Side-chain swaps in an antibody against a Leptospira CENP-V/GFA domain protein

The antibody Fv examined here covers a patch of beta strands and flanking loops on a CENP-V/GFA domain-containing protein from Leptospira. The strands present several hydrophobic side chains, one loop is rich in small residues, and another is strongly charged. All structures and effects on binding described here are computed rather than measured, so they may be mistaken.

Target sequence: MSLKKYLGSCRCKKVRFEVWIDLTQGTFKCNCTSCIKARFWGASALPENFKYLEGEKEITVYSTRIDGMFCKHCGVGIGGGGDIPEAGGKFIAINLGALDNLDPKEWASAPVSYLDGLHDRWDREPEFISHL

Starting antibody: VH: EVQLQQSGPELVQPGASVKISCKTSGYTSPFLVIHWVKQSHGKSLEWIGGILFNLGQTSYKQSFKDKATLTVDKSSSTAYMELNSLTSEDSAVYYCATNYFGYWGQGTLVTVSA VL: DILLTQSPAILSVSPGERVSFSCRASQSVSNRFHWFQQRINGSPRLLIEYATELVSGIPSRFSGSGSGTDFTLTINSVESEDIADYYCQQFYSSPWTFGSGTKLEIK

Residues are numbered sequentially along each chain, not by an antibody scheme. Each mutant is made from and compared with the template, the best design up to that point.

The first mutant, heavy-chain p.Leu32Phe in CDR-H1, is predicted to leave binding essentially unchanged. Neither leucine nor phenylalanine keeps a steady hold on the target, so the ring seems to have little to act on. Neighbouring heavy-chain Phe31 gains a contact with target Ile84 without evident benefit, and the swap is not kept.

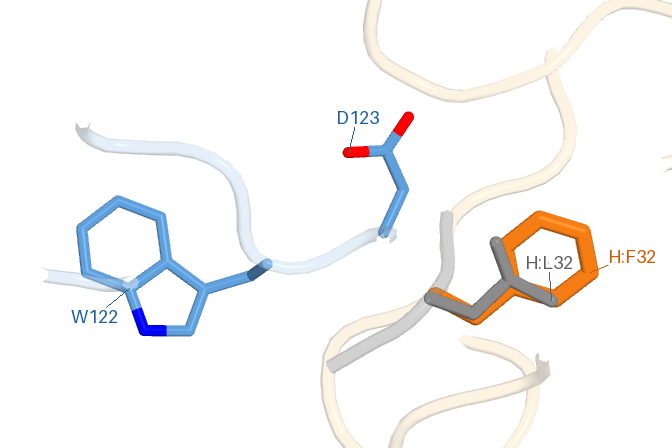
Heavy-chain p.Leu32Phe is shown with the old side chain in gray, the new one in orange, and target Trp122 and Asp123 in blue. Dashes in these pictures mark polar contacts in a single prediction; only those that persist from model to model count as bonds in the text.

In CDR-H2, heavy-chain p.Gly50Lys is predicted to weaken binding severely. The glycine only grazes target Glu86 and Ala87, and the lysine mutant cannot be placed with confidence. A positive charge near Glu86 might look attractive, but there may be no room for a long side chain, although no reliable contacts confirm this. Glycine stays.

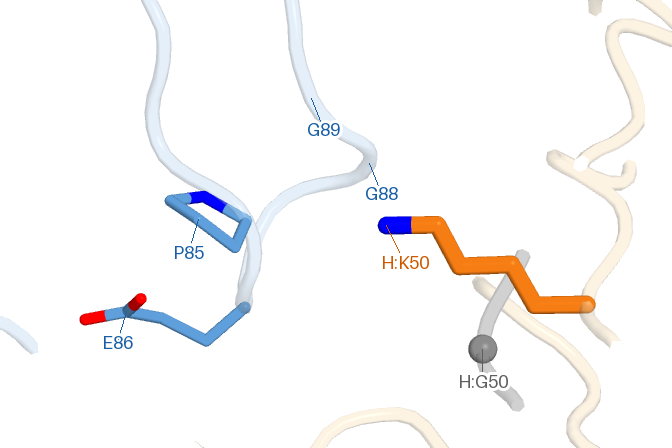
Heavy-chain p.Gly50Lys is shown with target Pro85, Glu86, Gly88 and Gly89.

The mutant carrying heavy-chain p.Pro30Ala in CDR-H1 is predicted to bind more tightly. Proline rests against target Phe28 and Ser113, whereas alanine keeps the Phe28 contact and forms a backbone hydrogen bond to Ser113. Proline lacks an amide hydrogen, so its replacement plausibly frees the backbone to bond with this target strand. The backbone bond from heavy-chain Thr28 to Ser113 is lost in this model, though it returns in later ones. Ala30 enters the template.

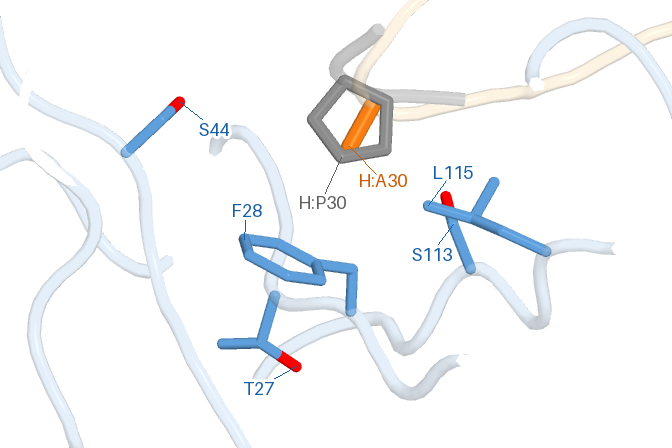
Heavy-chain p.Pro30Ala appears with target Thr27, Phe28, Ser44, Ser113 and Leu115.

Heavy-chain p.Gln57Met in CDR-H2 is predicted to strengthen binding. Glutamine lies against target Leu46 and Gly88 and hydrogen-bonds to the backbone of Lys90. Methionine gives up that bond but fits against Leu46, Gly88, Lys90 and Phe91. A flexible, nonpolar side chain probably suits this largely hydrophobic surface better than an amide does. Met57 is carried forward.

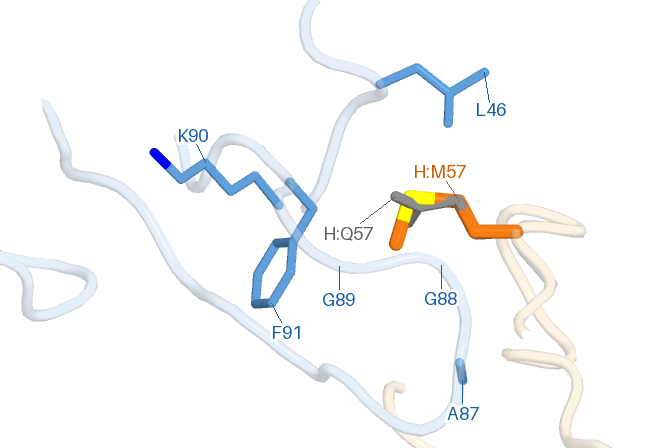
Heavy-chain p.Gln57Met is drawn with target residues including Leu46, Gly88, Lys90 and Phe91.

In CDR-H3, heavy-chain p.Tyr100Gln is predicted to make little difference to binding. Tyrosine touches target Arg121 and Asp123, while glutamine reaches only Arg121. The aromatic ring and its contact with Asp123 therefore appear dispensable beside this charged loop. The template retains tyrosine.

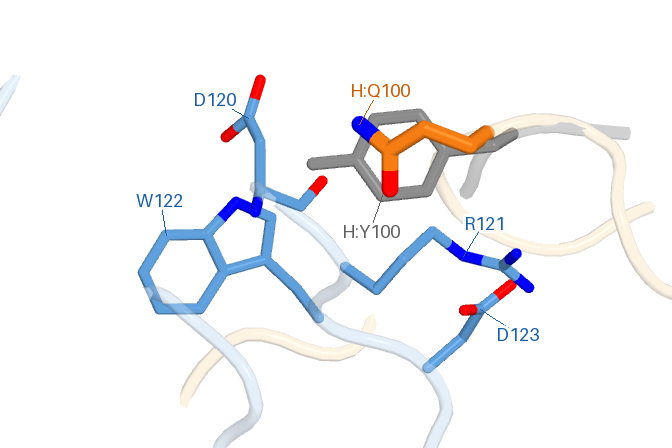
Heavy-chain p.Tyr100Gln is shown with target Asp120, Arg121, Trp122 and Asp123.

The light-chain swap p.Ser94Val, in CDR-L3, is predicted to improve binding. Serine has no lasting contact with the target, but valine settles against target Pro85 and Glu86. Its methyl groups likely cover the proline ring and the aliphatic part of the glutamate, extending the interface. Val94 joins the template.

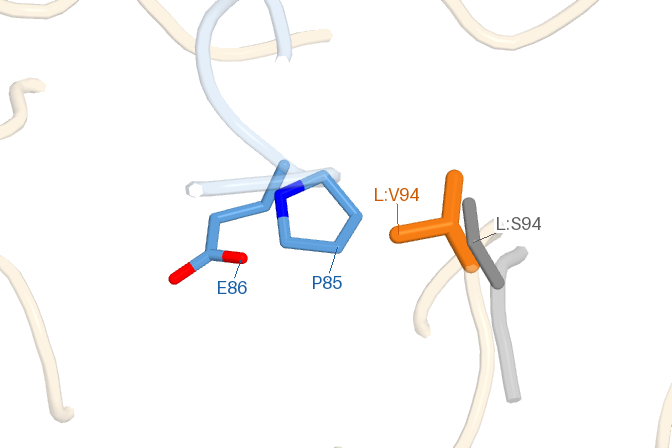
Light-chain p.Ser94Val appears with target Pro85 and Glu86.

With heavy-chain p.Ser59Ile in CDR-H2, the antibody is predicted to bind more weakly. Serine hydrogen-bonds to the backbone of target Pro85 and Gly88 while touching Glu86 and Ala87. Isoleucine still touches those last residues but has no hydroxyl for the bonds. The backbone bond between heavy-chain Thr58 and target Gly88 also disappears, as does the contact of heavy-chain Trp47 with target Glu86. New contacts from heavy-chain Phe31 and Met57 apparently fail to compensate, and serine is kept.

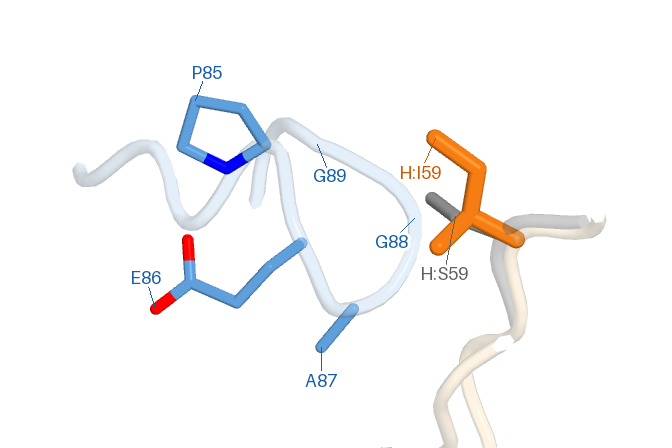
Heavy-chain p.Ser59Ile is drawn with the target residues from Pro85 to Gly89.

Heavy-chain p.Val33Ile in CDR-H1 is predicted neither to improve nor to impair binding appreciably. Valine meets target Ala87, and the longer isoleucine reaches Glu86 as well. Target Ala87 also gains a contact with heavy-chain Met57 and a backbone hydrogen bond with heavy-chain Ser59. The contacts do not explain why these additions bring no advantage. Valine remains.

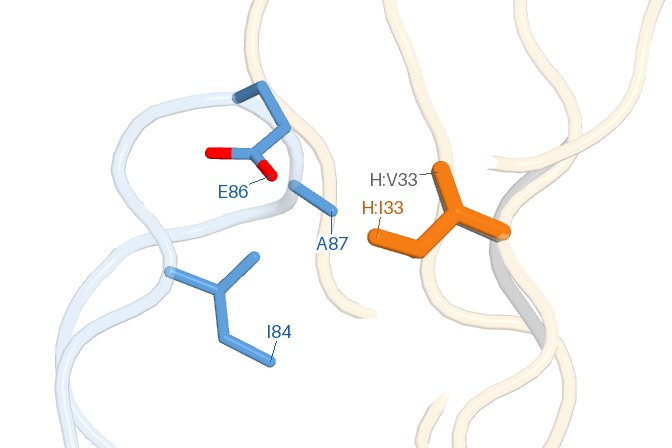
Heavy-chain p.Val33Ile is shown with target Ile84, Glu86 and Ala87.

The CDR-H2 mutant heavy-chain p.Asn54Ser is predicted to bind about as tightly as the template. Asparagine hydrogen-bonds to the backbone of target Gln25, whereas the shorter serine merely brushes target Ser44. The lost bond may be worth little because water can take its place. The swap is not adopted.

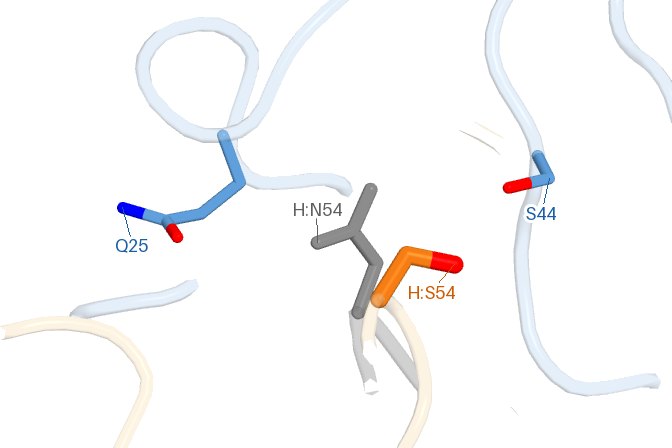
Heavy-chain p.Asn54Ser appears with target Gln25 and Ser44.

Light-chain p.Arg32Lys in CDR-L1 is predicted to leave binding much as it is. Both side chains form a salt bridge with target Asp120, which suggests that either positive group serves here. The template keeps arginine.

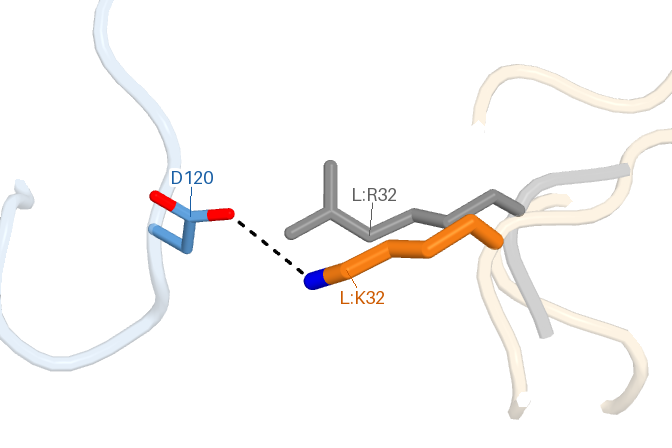
Light-chain p.Arg32Lys is drawn with target Asp120.

Heavy-chain p.Leu55Phe in CDR-H2 is predicted to impair binding greatly. Leucine nestles against target Ser44, Ala45, Leu46 and Phe91. Phenylalanine loses the Phe91 contact, heavy-chain Met57 parts from target Lys90 and Phe91, and heavy-chain Thr28 loses its bond to target Ser113. The larger, rigid ring probably disturbs a close fit. Gains elsewhere, including hydrogen bonds from heavy-chain Lys74 to target Gln25 and from light-chain Tyr50 to target Asp120, do not appear to offset this. Leucine is retained.

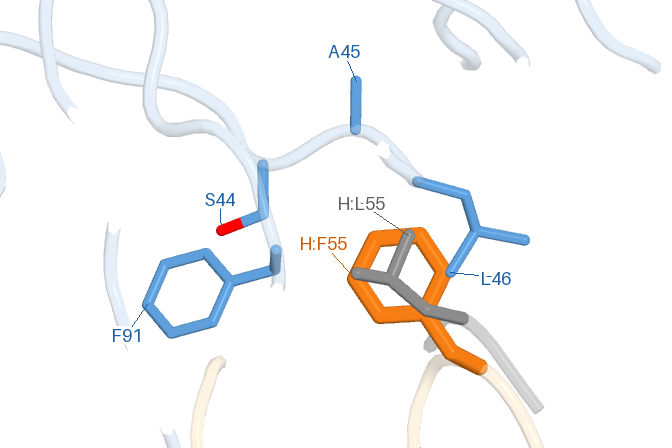
Heavy-chain p.Leu55Phe is shown with target Ser44, Ala45, Leu46 and Phe91.

In the same loop, heavy-chain p.Ser59Pro is predicted to weaken binding sharply. Proline sits against target Ala87 and Gly88 but lacks serine's hydrogen bonds to Pro85 and Gly88 and its contact with Glu86. Heavy-chain Thr28 and Ser29 lose their respective bonds to target Ser113 and Trp122, and heavy-chain Met57 leaves target Phe91. Beyond removing the hydroxyl, proline may constrain the backbone and shift how the antibody sits. The template is unchanged.

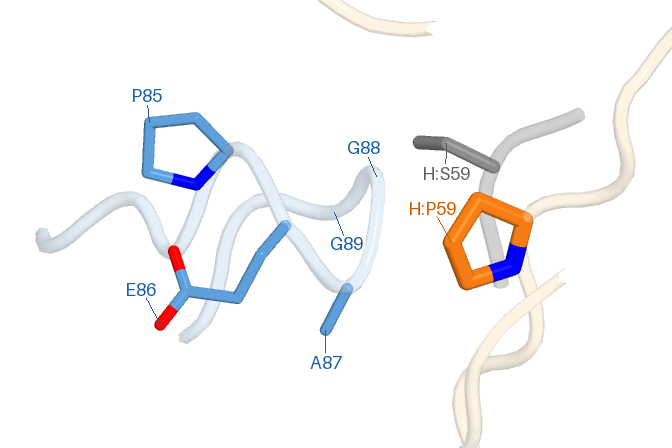
Heavy-chain p.Ser59Pro appears with the target residues from Pro85 to Gly89.

A mutant with heavy-chain p.Met57Tyr in CDR-H2 is predicted to bind far more weakly. Tyrosine preserves methionine's contacts with target Leu46, Gly88 and Lys90, but meets Pro47 in place of Phe91. Since glutamine also misses Phe91 and fares worse than methionine, reaching that residue may matter, and a stiff ring may be unable to bend toward it. Methionine stays.

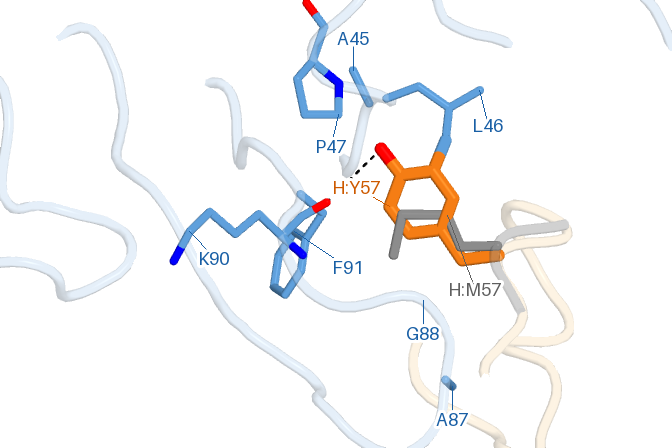
Heavy-chain p.Met57Tyr is drawn with target residues including Leu46, Pro47, Gly88, Lys90 and Phe91.

Heavy-chain p.Leu55Thr, also in CDR-H2, is predicted to impair binding severely. The shorter, more polar threonine sustains none of leucine's contacts with target Ser44, Ala45, Leu46 and Phe91, and heavy-chain Met57 again separates from target Lys90 and Phe91. Scattered gains elsewhere seem not to make up the loss. Together with the phenylalanine mutant, this suggests that the site needs leucine's shape as well as its hydrophobicity. The swap is discarded.

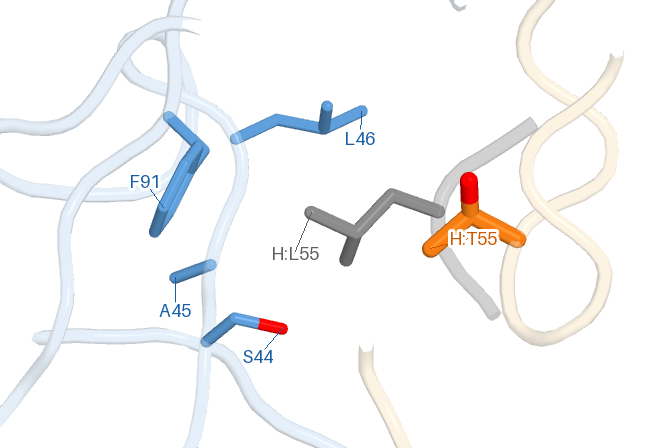
Heavy-chain p.Leu55Thr is shown with target Ser44, Ala45, Leu46 and Phe91.

The best design overall combines heavy-chain p.Pro30Ala and p.Gln57Met with light-chain p.Ser94Val. It is predicted to bind far more tightly than the starting antibody, and its interface is modelled with confidence.

Final antibody: VH: EVQLQQSGPELVQPGASVKISCKTSGYTSAFLVIHWVKQSHGKSLEWIGGILFNLGMTSYKQSFKDKATLTVDKSSSTAYMELNSLTSEDSAVYYCATNYFGYWGQGTLVTVSA VL: DILLTQSPAILSVSPGERVSFSCRASQSVSNRFHWFQQRINGSPRLLIEYATELVSGIPSRFSGSGSGTDFTLTINSVESEDIADYYCQQFYSVPWTFGSGTKLEIK

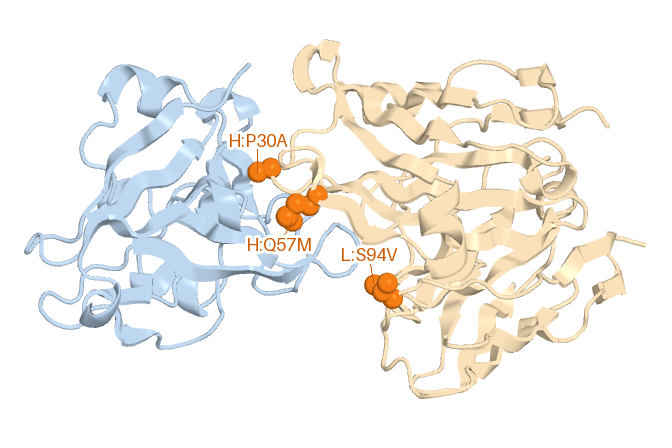
The whole final complex shows the target in pale blue, the antibody in pale orange, and the side chains that differ from the start as orange spheres.

Against this target, the predictions favor closely fitting aliphatic side chains over Leu46 and Phe91, with leucine at heavy-chain position 55 and methionine at 57. Along the target loop from Pro85 to Gly88, they favor a small hydrogen-bonding serine at heavy-chain 59, glycine at heavy-chain 50 and a compact nonpolar valine at light-chain 94. Beside target Ser113 they prefer alanine to proline at heavy-chain 30, probably for its backbone. Heavy-chain Phe31 covers target Phe28, Phe91, Leu115 and Trp122, although no swap tests its importance.

The charged target loop pairs Asp120 with a positive residue at light-chain 32 and Arg121 with light-chain Glu49. The swaps tried at light-chain 32 and heavy-chain 32, 33, 54 and 100 are tolerated without gain. The predictions argue against aromatic rings at heavy-chain 55 and 57, a short polar residue at 55, lysine at 50 and loss of the hydroxyl at 59, especially to proline.